Q: The target is a bacterial KOW domain-containing protein: MSFTSAADMIYAFRFLKLLTTSWDDTDAYKLGVIDGNGKVLKKPTTREEKNSYTIFIKLVFNIKRLLEKVPGGKTRLASYAAALFLIKEHTGMSEKRLAEMLEKFGYTMDDTNLQESWIINEEQLLPGRYKLIKDVASLETGEVIGRRGTYVSVIENCMPTDTIFNAHIYKVKHVNTHQMLYVSVGDIVR

The starting minibinder is: DREEVRRLIRRIRRYLREIVRLVAKVLRSDDDSDESRRLLEELMEDVERIRQAMEKVIKILEEAEQ

Here is the predicted structure of the unmutated complex.
Amino acid sequence: MSFTSAADMIYAFRFLKLLTTSWDDTDAYKLGVIDGNGKVLKKPTTREEKNSYTIFIKLVFNIKRLLEKVPGGKTRLASYAAALFLIKEHTGMSEKRLAEMLEKFGYTMDDTNLQESWIINEEQLLPGRYKLIKDVASLETGEVIGRRGTYVSVIENCMPTDTIFNAHIYKVKHVNTHQMLYVSVGDIVR
Amino acid sequence: DREEVRRLIRRIRRYLREIVRLVAKVLRSDDDSDESRRLLEELMEDVERIRQAMEKVIKILEEAEQ
């Protein structure tokens, strides 16, 4: 329900760039977090390792692995990488330049998220107990780890841990299972 | 034009949300099933649509700078 913002374009650019990057050119590979096929080798522990394997990056890598199973999928992804590379070479396009052009064109980098009383400064999630209004699935397995109608808790003001497709993602704790979940504003109510 | 860029960005958001939905369905489906292959083809098509829409936005923005 948020309106279109320049951030959507930036996240689409990051998505395509990462999706079309060879496994061995990724930071996660260079740091030993994944192998040359994108399979996880170890749990990230250092700041650099965690930054190379964020929630967003995990999602994109899952998509990449799935698409590589399609007959001719690696070749089709390689052709998309080539097309994106040509755009970048001819235009000098970078993430920074794209953001600058969108701002000059009249778009803001701020997202118009839902205006909820339990979000402060347009990003912090207030402490409290929140009800899940949708099933929350693991980004790695697709299994439901938080059922609709159950509760999650936030102890202190919660900053987003990531942004996926222009939606702030919060790490919250399930009240009953004590498992950590990743939710957006659209997954919860107070 | 500014309205055309807005339409293209909305389309990109829609495809990205569809991709997330498709991934969840694929992860729950049987590997190598006809349904899994169909869902993966839809996923690949959405990726191409995003790429094409992004190319159009970039062209419009560059022309506006000229």
């Amino acid at each position: 329900m948020s309106f279109t913002s320049a951030a959507d374009m930036i996240y689409a650019f990051r998505f395509l760039k990462l999706l079309t990057t060879s496994w061995d050119d990724t930071d996660a590979y260079k740091l030993g977090v994944i192998d040359g096929n994108g399979k996880v080798l170890k749990k990230p522990t250092t700041r650099e390792e965690k930054n190379s394997y964020t929630i967003f990056i995990k999602l994109v890598f899952n998509i990449k692995r799935l698409l590589e199973k399609v007959p001719g999928g690696k070749t089709r992804l390689a052709s998309y990488a080539a097309a994106l590379f040509l755009i970048k070479e001819h235009t000098g396009m970078s993430e920074k330049r794209l953001a600058e052009m969108l701002e000059k064109f009249g778009y803001t980098m701020d997202d118009t998220n839902l205006q909820e009383s339990w979000i402060i400064n347009e990003e912090q999630l207030l402490p409290g107990r929140y009800k899940l209004i949708k099933d929350v699935a693991s980004l790695e397995t697709g299994e439901v780890i938080g059922r609709r109608g159950t509760y999650v808790s936030v102890i202190e003001n919660c900053m987003p841990t990531d942004t996926i497709f222009n939606a702030h993602i919060y790490k919250v704790k399930h009240v009953n299972t004590h498992q950590m979940l990743y939710v957006s504003v659209g997954d919860i109510v107070r | 034009d500014r309205e055309e860029v807005r339409r293209l960005i909305r389309r990109i958001r829609r495809y990205l949300r569809e991709i997330v939905r498709l991934v969840a369905k694929v992860l729950r489906s049987d590997d190598d099933s006809d349904e899994s292959r169909r869902l993966l083809e839809e996923l690949m098509e959405d990726v191409e649509r995003i790429r094409q829409a992004m190319e159009k936005v970039i062209k419009i923005l560059e022309e506006a700078e000229q």

A: All structures and outcomes here come from a prediction model, so real binding may differ.

Q: What does E41Y/I58W do? The binder's E41 forms a salt bridge with target R76, and its I58 rests against target I87 and M93.

A: Predicted binding is about the same, so the starting design remains the reference. Y41 touches target V70, while W58 hydrogen-bonds to target T91 and contacts M93, R97, L98 and M101. The added packing may offset the lost salt bridge.

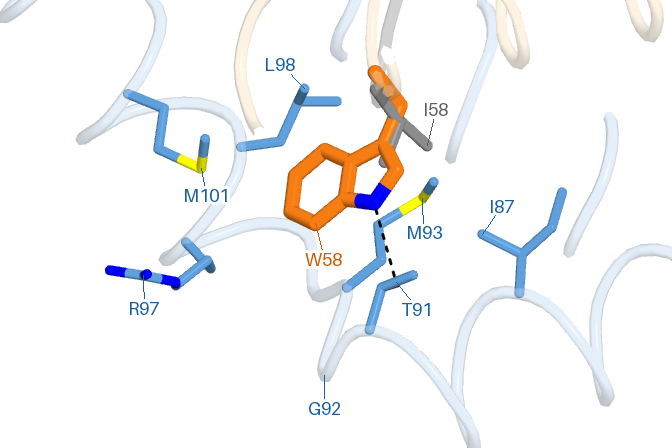
I58W near target T91, M93 and M101, with the old side chain gray, the new one orange and target residues blue. Dashes in these pictures mark polar contacts in a single prediction; the text goes by what most predictions agree on, which may be fewer bonds.

Q: And L40R/R51M? L40 touches target L66 and V70, and R51 touches target Y80 and A83.

A: The predicted effect is positive, and this mutant becomes the reference. R40 lies against target L66 and K69, M51 contacts target L16, A83 and L84, and binder D31 gains a salt bridge with target K69. Methionine plausibly suits its nonpolar surroundings better than arginine, though either substitution could be responsible.

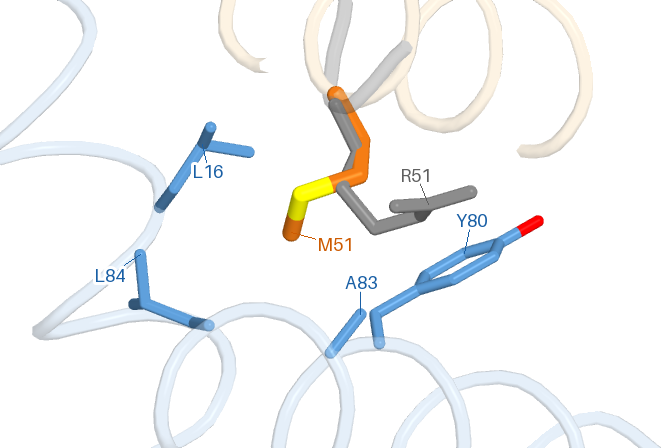
R51M among target L16, Y80, A83 and L84.

Q: In the binder's first helix, I19 sits against target F15 and I63. What about I19Y?

A: It is expected to reduce affinity sharply. The model cannot place this mutant reliably; tyrosine may be too large or polar for that hydrophobic spot.

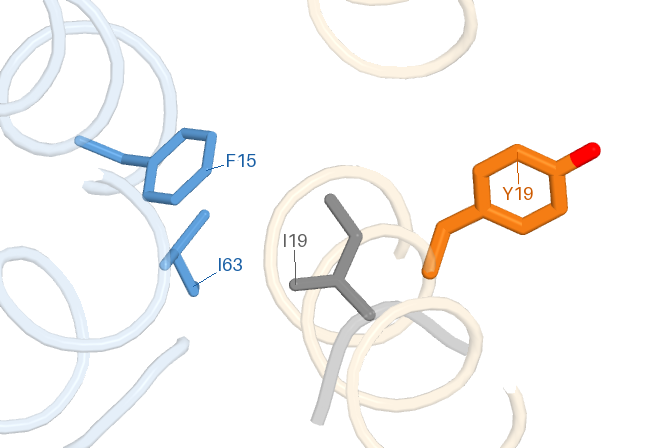
I19Y overlaid on the reference pose, beside target F15 and I63.

Q: How does I9V/M44N fare? I9 contacts target S5, D8 and M9, and M44 contacts target L67, G73, R76 and Y80.

A: The predicted effect is neutral, and the reference stays. V9 keeps target S5 and M9, N44 keeps target L67 and R76, and binder I12 picks up target M9. Both positions seem to tolerate smaller side chains.

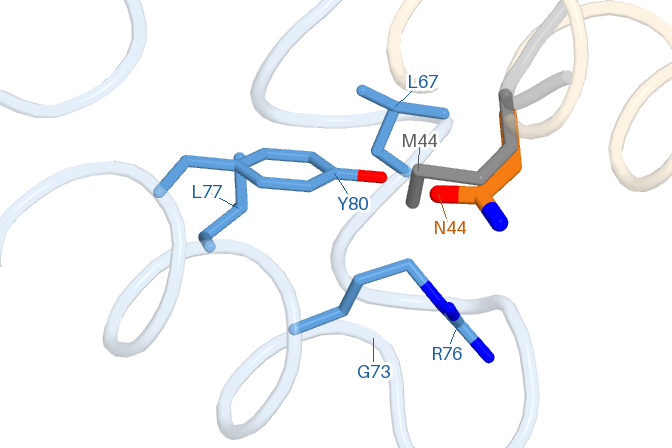
M44N with target L67, G73, R76 and Y80.

Q: What about L43W/E65N? L43 nestles against target I63, L66 and L67, while E65 pairs with target R97 and touches M101.

A: Predicted binding is far weaker, with no dependable placement. Tryptophan may overcrowd the leucine's site, but losing the salt bridge could also matter.

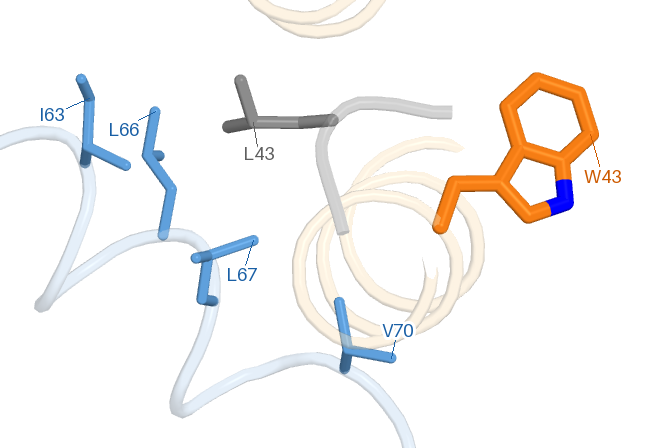
L43W overlaid on the reference pose, near target I63, L66 and L67.

Q: And R6M/R40A? R6 has a backbone hydrogen bond with target Y107, and R40 contacts target L66 and K69.

A: This pair is expected to hurt greatly, and the complex is too uncertain to read contacts from. Alanine may remove useful packing, and both substitutions remove positive charge, so the cause is unresolved.

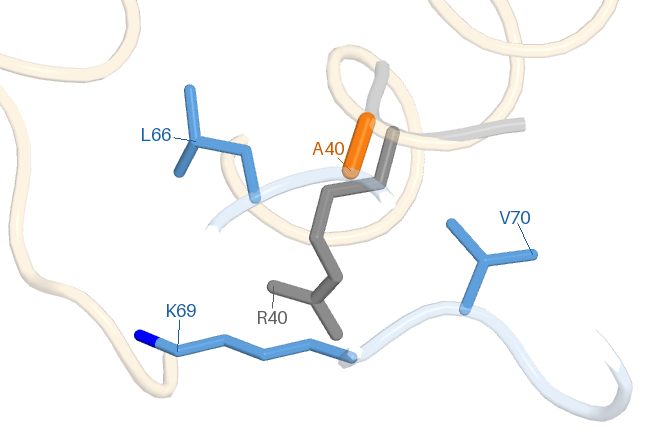
R40A beside target L66, K69 and V70.

Q: In the binder's second helix, E48 leans on target Y80. What does E48D do?

A: It is predicted to boost binding greatly and joins the reference. D48 still touches target Y80 and now hydrogen-bonds to it. The shorter side chain probably holds the same charge in a better position for the tyrosine's hydroxyl.

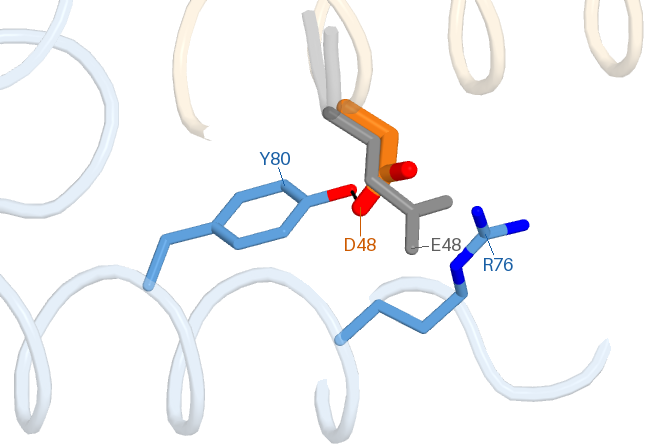
E48D with target R76 and Y80.

Q: What happens with L27I/D48S? L27 touches target T141 and G142, and D48 has that bond to target Y80.

A: The predicted effect is negative. I27 keeps only target G142, S48 merely grazes target Y80, and binder R28 loses its hydrogen bond to the backbone of target G142. Binder E41 and M44 gain contacts with target R76 and Y80, respectively. Serine may be too short to replace aspartate, although L27I could share the blame.

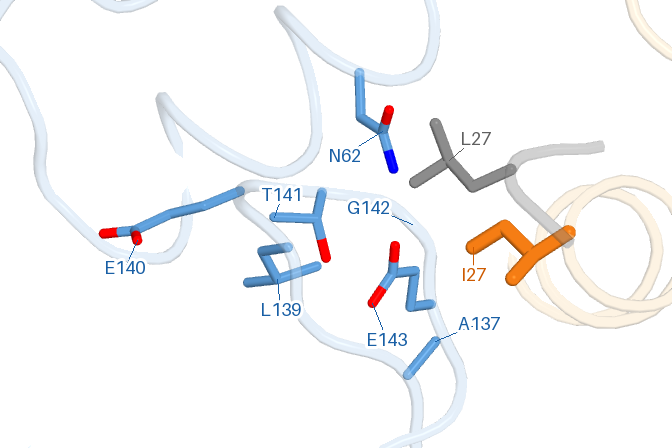
L27I near target T141 and G142.

Q: And L16K/M51H? Binder L16 contacts target A12, F15 and F165, while M51 contacts the target's L16, Y80, A83 and L84.

A: The mutant is predicted to diminish binding severely, and its position is uncertain. Both substitutions put polar groups into largely hydrophobic sites, which is likely costly, but their effects cannot be separated.

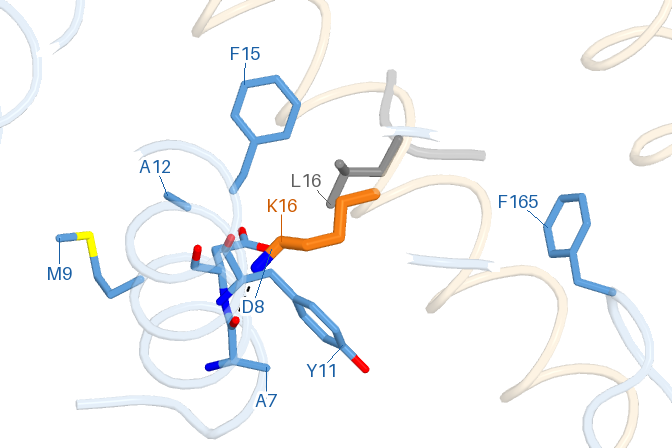
Binder L16K near target A12, F15 and F165.

Q: What if M51R alone restores arginine at methionine's site?

A: Predicted binding is weaker, so M51 stays. R51 keeps only target Y80, although binder E41, M44 and E55 gain contacts with target R76, Y80 and I87, respectively. This isolates a benefit of methionine, probably its fit against target L16, A83 and L84.

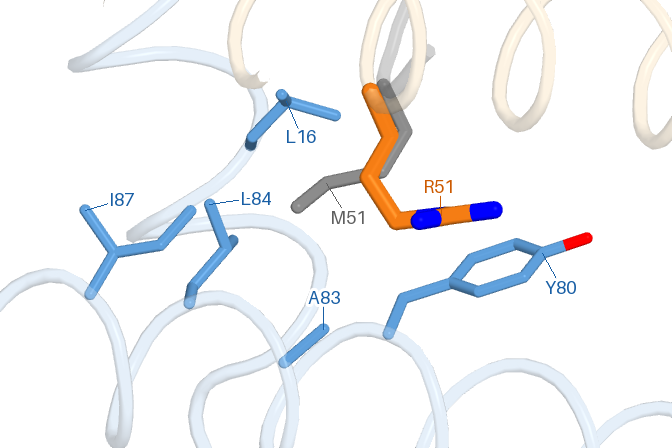
M51R among target L16, Y80, A83 and L84.

Q: How about M54F/E62I? M54 touches target M9, A12, F13 and L16, and E62 touches target T91.

A: The pair is expected to enhance affinity and is carried into the reference. F54 gives up target A12 but keeps the others and reaches L84 and L98, while I62 contacts target T91 and M101. Binder V23 loses target L66, and binder I58 loses target I87. Fuller hydrophobic packing may explain the gain, though neither substitution can be credited alone.

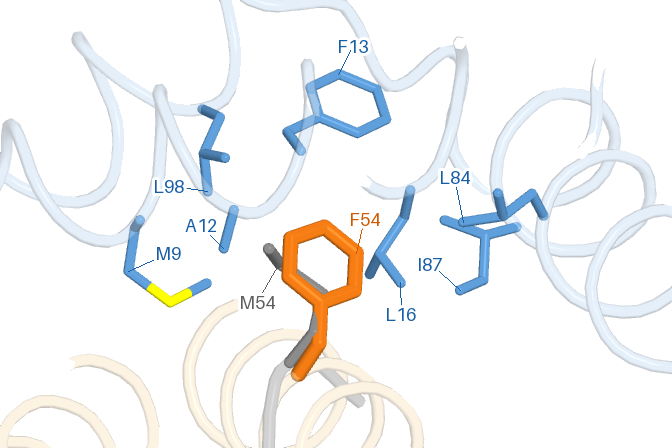
M54F among target M9, F13, L16, L84 and L98.

Q: And E55V/I58V? E55 only brushes target A83 and I87, and I58 rests on target M93.

A: Expected affinity hardly changes, so the reference is kept. V55 skims target I87, V58 skims target I87 and M93, and binder R13 gains a hydrogen bond to the backbone of target F3. Neither replaced side chain appears essential.

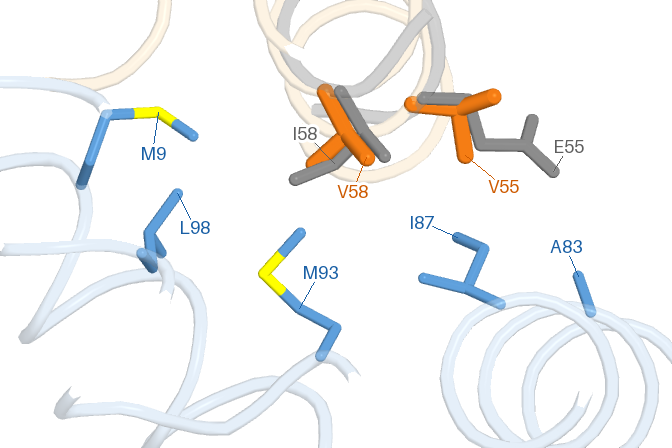
E55V/I58V near target A83, I87 and M93.

Q: What does D1I/V26R do? D1, at the binder's tip, scarcely reaches target F105, and V26 contacts target L66.

A: It is expected to hurt. I1 settles on target F105, and R26 contacts target G142, E143 and V144, leaving target L66 to binder L27. The binder loses D31's salt bridge to target K69, R28's hydrogen bond to target G142 and R2's packing against target Y107. Those losses may outweigh the gains.

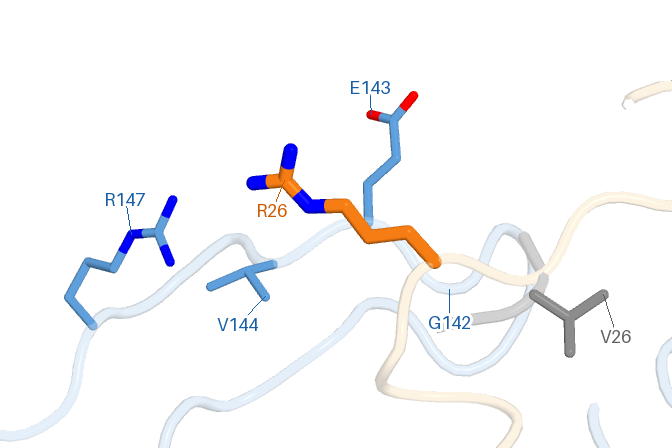
V26R near target G142, E143 and V144, with the old binder overlaid on the new pose.

Q: Binder R17 has no consistent contact with the target. What about R17F?

A: Predicted binding is essentially unchanged, and R17 stays. F17 meets target F165, but this aromatic contact brings no evident benefit, and the contacts do not explain why.

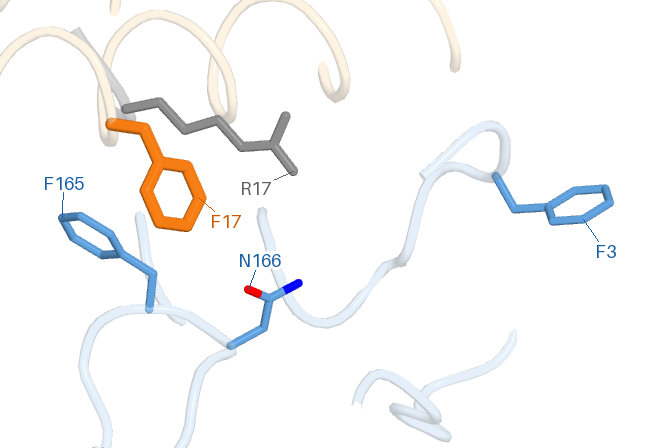
R17F near target F3, F165 and N166.

Q: And R2V/I60Y? R2 lies against target F105 and Y107, with backbone-involving hydrogen bonds to both, and I60 touches target F105.

A: The predicted effect is neutral, so neither is adopted. V2 only grazes target Y107, while Y60 keeps target F105. R2's contacts may be dispensable, unless the tyrosine compensates.

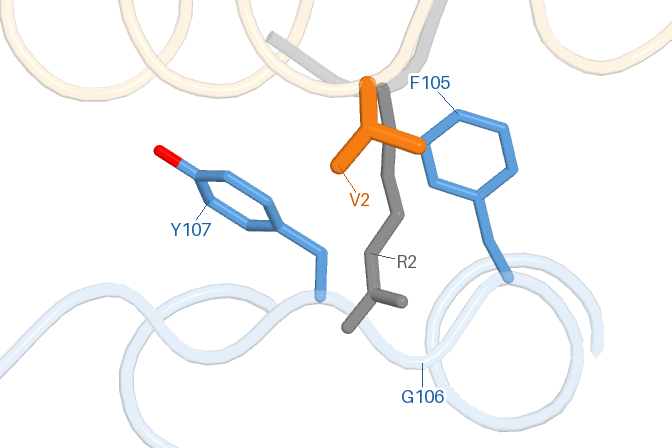
R2V beside target F105, G106 and Y107.

Q: Which design is best overall?

A: The mutant carrying L40R/E48D/R51M/M54F/E62I, whose predicted binding is far stronger than the starting design's: DREEVRRLIRRIRRYLREIVRLVAKVLRSDDDSDESRRLREELMEDVDRIMQAFEKVIKILIEAEQ

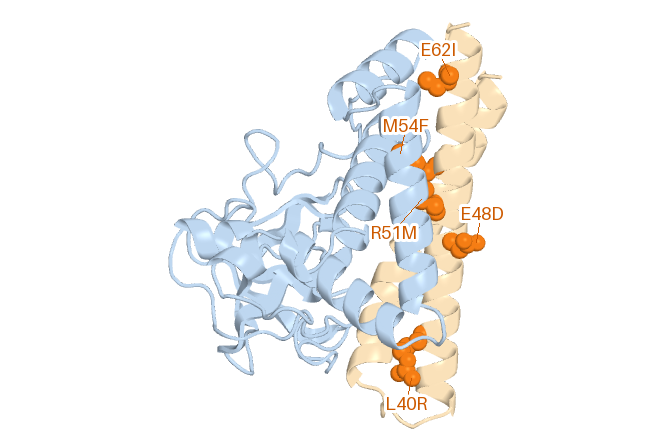
The final complex, with the target pale blue, the binder pale orange and side chains that differ from the start as orange spheres.

Q: What does this target want from a binder?

A: The predictions favor two helices presenting a hydrophobic face. On the first, binder L16 and I19 cover the area around target F15. On the second, binder L43 meets target I63, L66 and L67, while binder M51 and F54 cover target L16 and L84. Methionine is preferred over arginine at 51, and F54 is favored together with I62.

Among polar residues, the clearest preference is for aspartate at binder position 48, hydrogen-bonded to target Y80. The best design also keeps R40 against target L66 and K69, and modelled salt bridges from binder R13, D31, E45 and E65 to target D8, K69, R76 and R97, respectively, though their individual worth is unknown.

The predictions argue against tyrosine at binder position 19. Less certainly, because the substitutions come in pairs, they disfavor extra bulk at 43, positive charge at 16 or 26, serine at 48, and removing the arginines at both 6 and 40. Positions 2, 9, 17, 41, 44, 55, 58 and 60 tolerate the substitutions tried, and extra contacts alone do not guarantee stronger predicted binding.